Mutating a nanobody against an Rha family transcriptional regulator

The nanobody covered a patch of an Rha family transcriptional regulator from Flavobacteriaceae where a helix lies beside a pair of strands. The helix presented charged side chains, while the strands mixed polar groups with nonpolar ones. The effect of each mutation was inferred from computed structures; neither structures nor outcomes were measured.

Target sequence: MATMDITLINDCITSRDLAEFTRKRHSDVLRDIREMEKSWKNYTKRSFSLSDYNDRTGRKQPMYKLEKREILFILSKYDDELRAMIIIRLDHLEQKEKERVRIMEIELSYVDNRSDIEERHPKRKW

Starting nanobody: QVQLQESGGGLVQAGGSLRLSCTVSGRTGDVFALGWFRQAAGKGREFVAAMIWRTGSTYHTDSVKGRFTISKDSAKNTMYLQMNSLKPEDTAVYYCAHVDEVNDLYPEENYDNWGQGTQVTVSS

Predicted complex (target, then binder):
């Protein structure tokens, strides 16, 4: 399964686009999106947008219209590499934040021991 | 459990109007569809119209397009089918149907819950 390049995602993608990308039947994608919406709505308090399209016989049919974060949420079910990338990136961001906090603690301790240094040589500040 | 209660059927002369009602109970959330199907004597059940509850988007079979209008009253959990310019071929038992998912709304087999039906008879 090809990894989707998130930098190429515009404002919205339809559930029909997702079906083509994942090589799944649109009806299966619709069912998956409906089930996943339960968790999404509970956490974000937002529902997925619904829309429609005309099928090959000209009949109006329902579909979802999804924004970038919703696309990533749904695609992470089908794409193990995307899911792993998201997890690894979250871990990297967490480690960077821990290091940033640690550096700020060291700077605060240093400023306390050298009370006049803050005014002459400003460093990373809050 | 989802429950459906239909009303509004009856006898009307050709060219007349009727409004059917379908009240939904026993559900949470707004991602579902309600449909109207009809079954003439000796025939299979056929799709008439449907709507997606959350958006109010509507779907109609070609033979009723322009004559029938599907609508809702969210406060009463009720869907309506306004039938105008009725013809004798509209004579049938009309059924309300419910399904929890956004999917192809035209096949009757995609609907999980059904009402008992209400008879509509259009005289010549």
């Amino acid at each position: 399964m090809a990894t989707m390049d998130i930098t190429l995602i515009n404002d919205c993608i339809t559930s029909r686009d997702l079906a083509e990308f994942t090589r799944k039947r649109h009806s299966d994608v619709l069912r998956d999106i409906r089930e996943m919406e339960k968790s999404w709505k509970n956490y974000t308090k937002r529902s997925f947008s619904l829309s429609d399209y005309n099928d090959r016989t000209g009949r109006k049919q329902p579909m979802y219209k999804l924004e970038k974060r919703e696309i990533l949420f749904i695609l992470s079910k089908y794409d193990d590499e995307l899911r792993a990338m998201i997890i690894i990136r979250l871990d990297h961001l967490e480690q960077k934040e821990k290091e940033r906090v640690r550096i700020m603690e060291i700077e605060l301790s240093y400023v306390d021991n050298r009370s006049d240094i803050e005014e002459r040589h400003p460093k990373r500040k809050w | 459990q989802v429950q459906l209660q239909e009303s509004g059927g009856g006898l009307v002369q050709a060219g007349g109007s009727l409004r059917l009602s379908c009240t939904v109970s026993g559900r949470t959330g707004d991602v579902f569809a309600l449909g109207w199907f009809r079954q003439a004597a000796g025939k299979g059940r056929e799709f008439v119209a449907a709507m997606i509850w959350r958006t109010g988007s509507t779907y109609h079979t070609d033979s009723v397009k322009g004559r029938f209008t599907i609508s809702k009253d969210s406060a009463k959990n009720t869907m309506y089918l306004q039938m105008n310019s009725l013809k004798p071929e509209d004579t049938a038992v009309y059924y309300c149907a419910h399904v929890d998912e956004v999917n192809d709304l035209y096949p009757e087999e995609n609907y999980d819950n059904w009402g008992q039906g209400t008879q509509v008879t259009v005289s010549s």

Residues are numbered sequentially along each chain, without an antibody numbering scheme. At the start, the binder's CDR1 met the helix at target R34, and its CDR2 ran from target E37 across to the strands. Its CDR3 reached both target R34 and the strand segment from R59 to Y64. Each variant was built on the running best, initially this starting design, and compared with it.

Variant 1. Y59I put a branched aliphatic side chain in CDR2, where the binder's tyrosine had rested against target K60, Q61 and P62. The predicted effect was weaker binding, and the mutation was dropped. The model could not place this variant with confidence, so its contacts were unknown. Isoleucine is greasy but shorter than tyrosine, and it probably could not replace a flat ring lying along the strand.

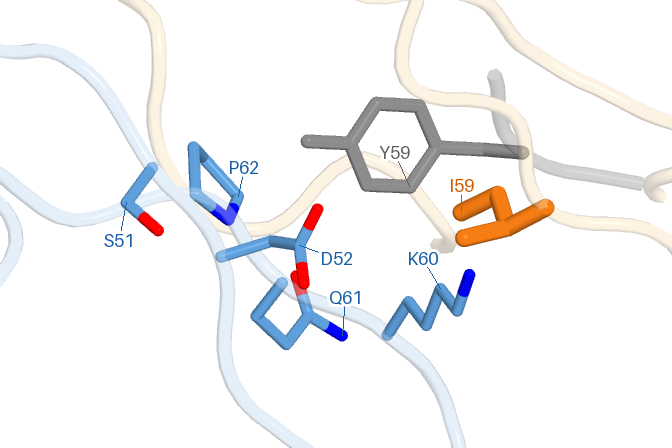
Y59I near target K60, Q61 and P62, with the old side chain in gray, the new one in orange and target residues in blue. Each close-up shows one of several predicted models, with close polar atoms joined by dashes; the text counts only contacts that most of the models share.

Variant 2. Y106R replaced a CDR3 tyrosine that lay against target R59, K60 and Q61 and hydrogen bonded to the backbone of K60. This variant was expected to bind less tightly than the running best and was set aside. No reliable binding geometry emerged. Arginine would have traded a rigid ring for a flexible positive side chain, plausibly a poor neighbour for the target's own arginine and lysine.

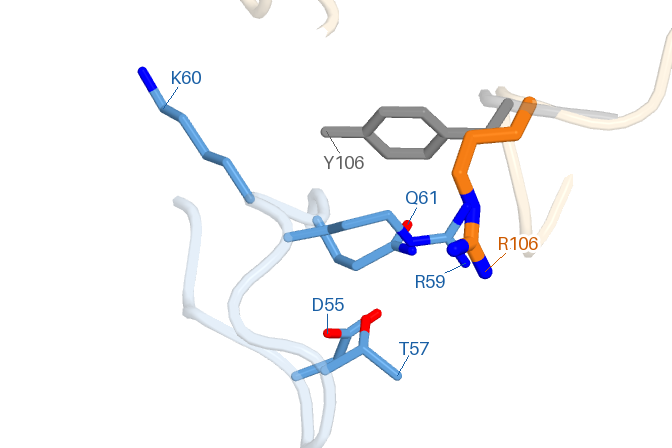
Y106R laid onto the earlier design's pose, near target R59, K60 and Q61.

Variant 3. Y59E brought a negative charge to the CDR2 position whose ring covered target K60, Q61 and P62. The binder's predicted hold became looser, so tyrosine stayed. The variant's placement was too uncertain to read contacts from. Glutamate might in principle pair with target K60, but any such gain apparently failed to make up for the ring, and the acidic target D52 was also close.

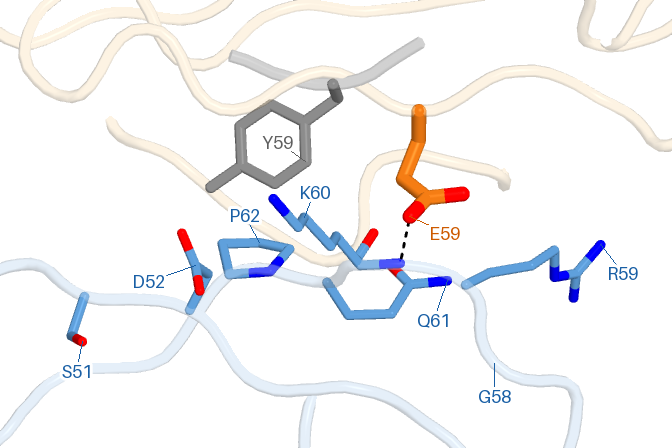
Y59E near target D52, K60, Q61 and P62.

Variant 4. N103G removed a CDR3 side chain that only grazed target S27, L30 and P62. The mutation improved predicted affinity, and this variant became the running best. The glycine lightly brushed target L30, Q61 and P62, while binder Y59 gained contact with target D52. Since glycine added little contact of its own, its backbone freedom may have let the loop and its neighbours settle more comfortably.

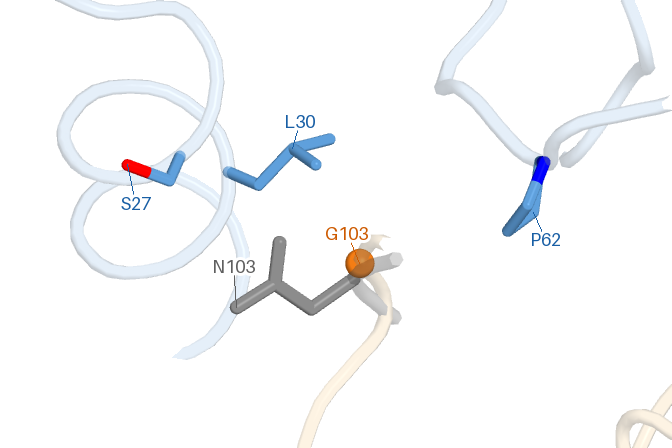
N103G near target S27, L30 and P62.

Variant 5. D104T, made on the N103G design, altered the CDR3 aspartate that hydrogen bonded to target Q61. With it applied, modelled binding was reduced, and the aspartate was retained. The model gave no dependable complex. Threonine can form hydrogen bonds, but its hydroxyl sits closer to the backbone on a branched carbon and may not have reached the glutamine.

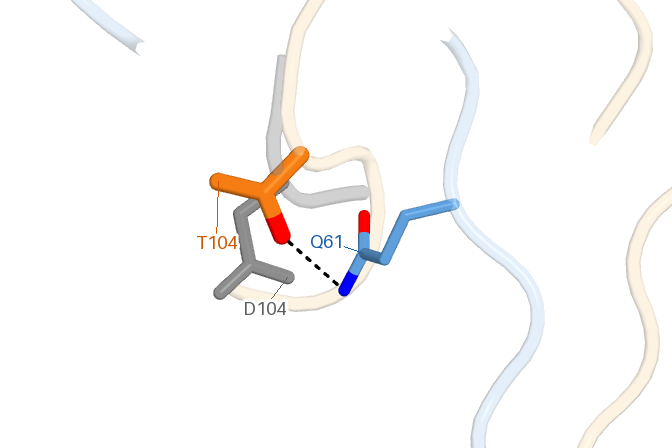
D104T beside target Q61.

Variant 6. D104A cut the same binder side chain, the partner of target Q61, back to a methyl group. Predicted binding worsened sharply, and the running best stood. Again the binder's position was unresolved. Alanine has no polar side chain, so this result and the threonine one suggested that the position needed a well-placed hydrogen bonding group.

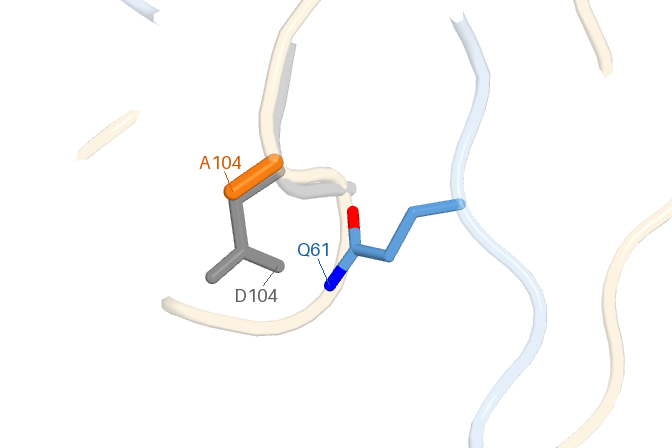
D104A beside target Q61.

Variant 7. R54H and Y59H changed CDR2 together. Binder R54 had formed a salt bridge with target E37, hydrogen bonded to the backbone of F48 and leaned on L50, though it sat near the like charge of K41. Binder Y59 by now hydrogen bonded to target D52 as well as covering K60 to P62. The predicted effect of the pair was much weaker binding, and both were discarded. No trustworthy arrangement was found. Histidine is shorter than either residue and mostly uncharged, so it could have disrupted either set of contacts, and the blame could not be divided.

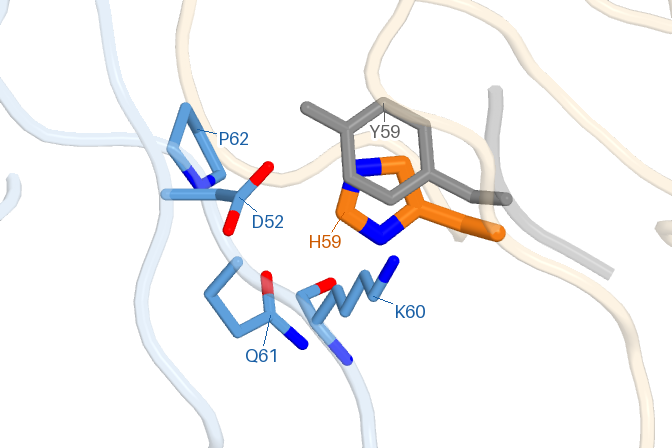
Y59H, one mutation of the pair, near target D52, K60, Q61 and P62.

Variant 8. T55V and G103A each added nonpolar character. Binder T55, in CDR2, had rested on target L50, and binder G103 had skimmed L30, Q61 and P62. The variant was predicted to bind less tightly than the running best, and neither mutation was kept. Its contacts could not be established. Valine removed a hydroxyl while alanine restricted the CDR3 backbone, and either or both might have been responsible.

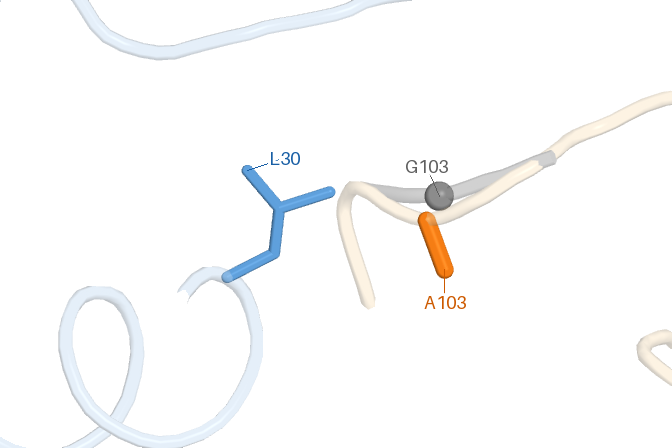
G103A, one mutation of the pair, near target L30.

Variant 9. Y59D placed a short acid where the binder's tyrosine had bonded to target D52 and lain along K60, Q61 and P62. The computed hold on the target became far looser, so the mutation was dropped. The model did not settle on a credible complex. Aspartate probably gave up the ring's packing and also set a negative charge near target D52, as glutamate would have.

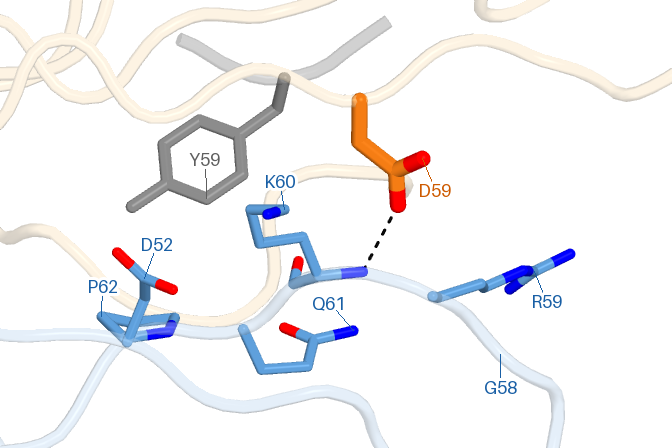
Y59D near target D52, K60, Q61 and P62.

Variant 10. G103S added a small polar side chain to the CDR3 position that lightly touched target L30, Q61 and P62. It weakened predicted affinity, and glycine remained. The binder could not be positioned reliably. Size alone was an unlikely explanation, because the larger asparagine had been accommodated at the start. Glycine, and to a lesser degree asparagine, can adopt backbone angles that serine and alanine disfavor, and the loop may have needed such a turn.

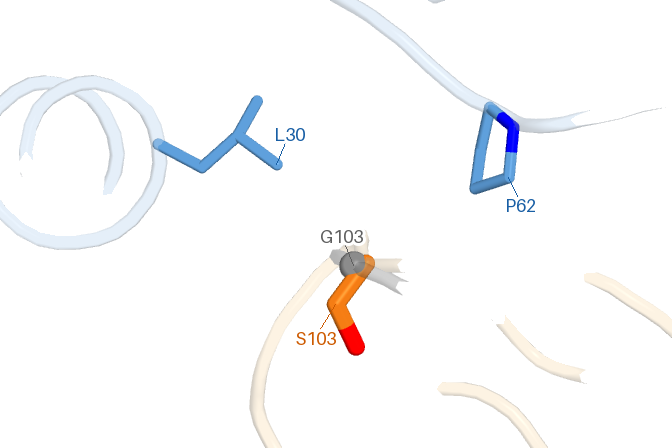
G103S near target L30 and P62.

Variant 11. Y59F kept the binder's ring, which covered target K60 to P62, but removed the hydroxyl, the presumed partner of target D52. With this mutation, modelled binding was greatly reduced, and it was not carried forward. No convincing placement resulted. A ring alone was evidently insufficient: taken together, the substitutions here suggested that the site favored both tyrosine's flat surface and its hydrogen bonding tip.

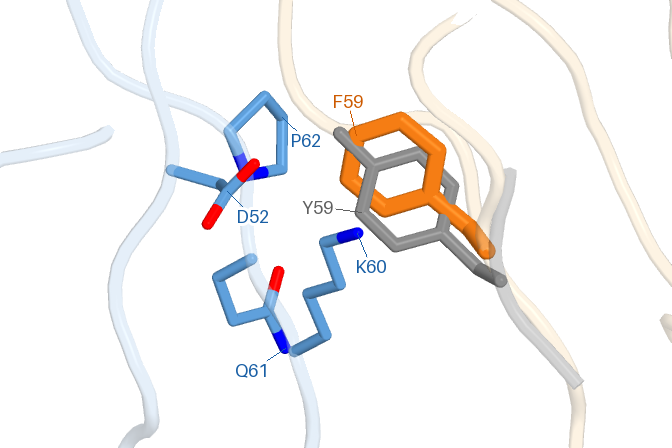
Y59F near target D52, K60, Q61 and P62.

Variant 12. Y106R was tried again, this time on the N103G design, where the binder's tyrosine still lay on target R59, K60 and Q61 and bonded to the K60 backbone. Predicted binding worsened greatly, and tyrosine was kept. The geometry was once more uncertain. The glycine in the same loop had not made arginine acceptable, consistent with lost ring packing and an unwelcome positive charge.

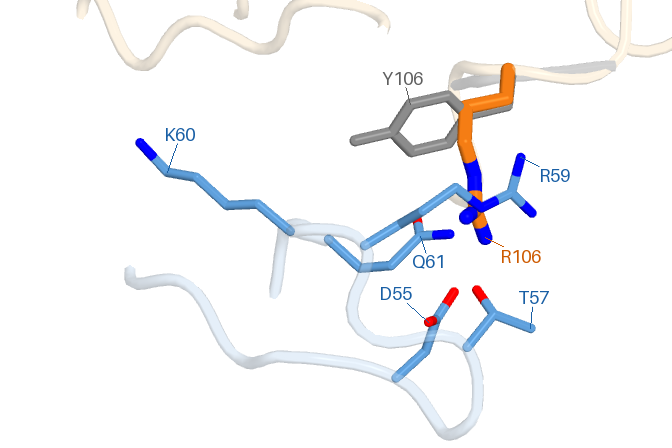
Y106R laid onto the earlier design's pose, beside target R59, K60 and Q61.

Variant 13. V31I lengthened by one carbon a CDR1 side chain that had rested against target R34. The predicted effect was much stronger binding, and the variant became the running best, carrying V31I with N103G. The isoleucine itself only brushed R34, but its neighbours engaged: binder D30 made a backbone hydrogen bond to target R34, and binder F32 settled against target R34 and L50. Binder I52 left target P62, binder V102 left target L50, and binder R54 was no longer close to the like-charged target K41. The benefit therefore seemed to come from a reseating of the loops, although the contacts did not reveal why isoleucine prompted it.

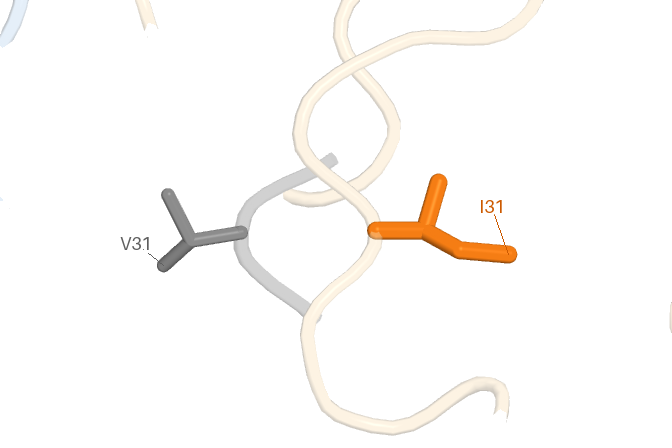
V31I with the old binder laid onto the new pose, and no target residue close enough to be drawn.

Variant 14. V102I and D104N were made together in CDR3. Binder V102 had been nestled against target L30, R34 and Y64, while binder D104 had touched and hydrogen bonded to target Q61. This variant was expected to bind more tightly than the running best, and it took over with both mutations. The isoleucine kept the valine's contacts and also reached target P62 and M63. The asparagine preserved the contact and hydrogen bond with Q61, while a salt bridge between binder E101 and target R31 was lost. Fuller packing between helix and strand may have helped, and asparagine has the aspartate-like shape that threonine and alanine lacked, but neither mutation was tested alone.

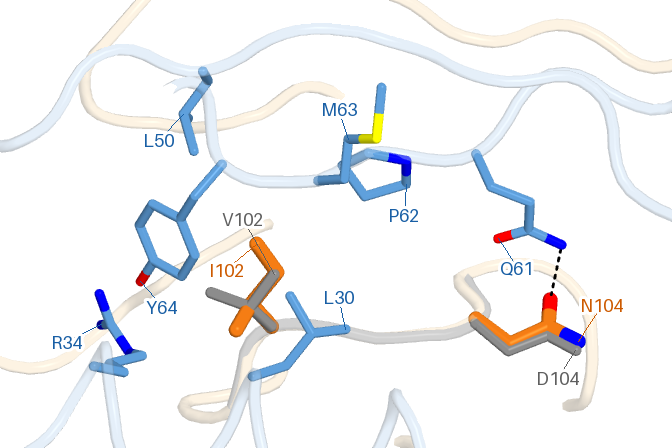
V102I and D104N among target L30, R34, Q61, P62, M63 and Y64.

Variant 15. T58Q lengthened a CDR2 residue that made a backbone hydrogen bond to target K60. The binder's predicted hold was neither appreciably tighter nor looser, so the running best kept threonine. Glutamine made the same bond. Because that bond ran through the main chain, the identity of the side chain probably mattered little.

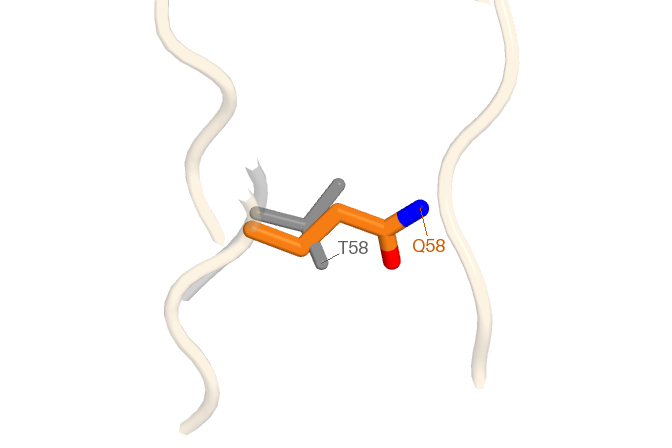
T58Q, with no target residue close enough to be drawn.

The best design overall was variant 14, which carried V31I, V102I, N103G and D104N. It was predicted to bind far better than the starting nanobody, with moderate confidence in the modelled interface.

Best design: QVQLQESGGGLVQAGGSLRLSCTVSGRTGDIFALGWFRQAAGKGREFVAAMIWRTGSTYHTDSVKGRFTISKDSAKNTMYLQMNSLKPEDTAVYYCAHVDEIGNLYPEENYDNWGQGTQVTVSS

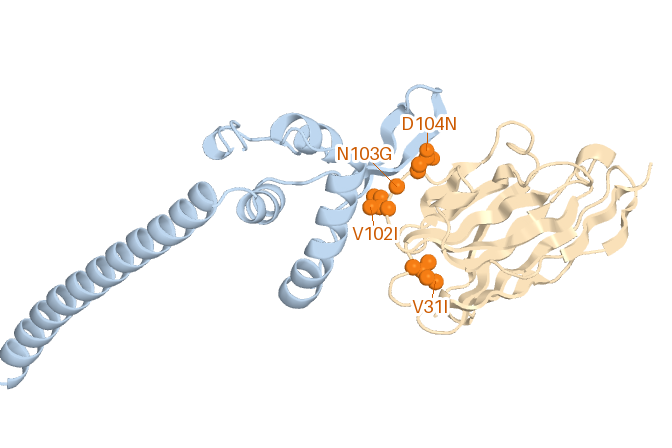
The whole final complex, with the target in pale blue, the binder in pale orange and side chains that differ from the start as orange spheres.

The predictions favored a binder that covered the target's R59 to P62 segment with tyrosines at positions 59 and 106, the first also bonding to target D52 and the second to the K60 backbone. Binder position 104 suited asparagine or aspartate facing target Q61, and position 103 did best as glycine. Position 58 bonded through its backbone and accepted either threonine or glutamine.

Toward the helix, the favored design had isoleucine at binder position 31, with binder F32 against target R34, L50 and P62, and backbone hydrogen bonds from binder D30 and D100 to target R34. Binder I102 filled the space between helix and strand, and binder R54 paired with target E37, though neither residue's contribution was isolated. The predictions argued against replacing Y59, even with phenylalanine and particularly with an acid beside target D52. They also disfavored arginine at binder position 106, serine at 103, and threonine or alanine at 104.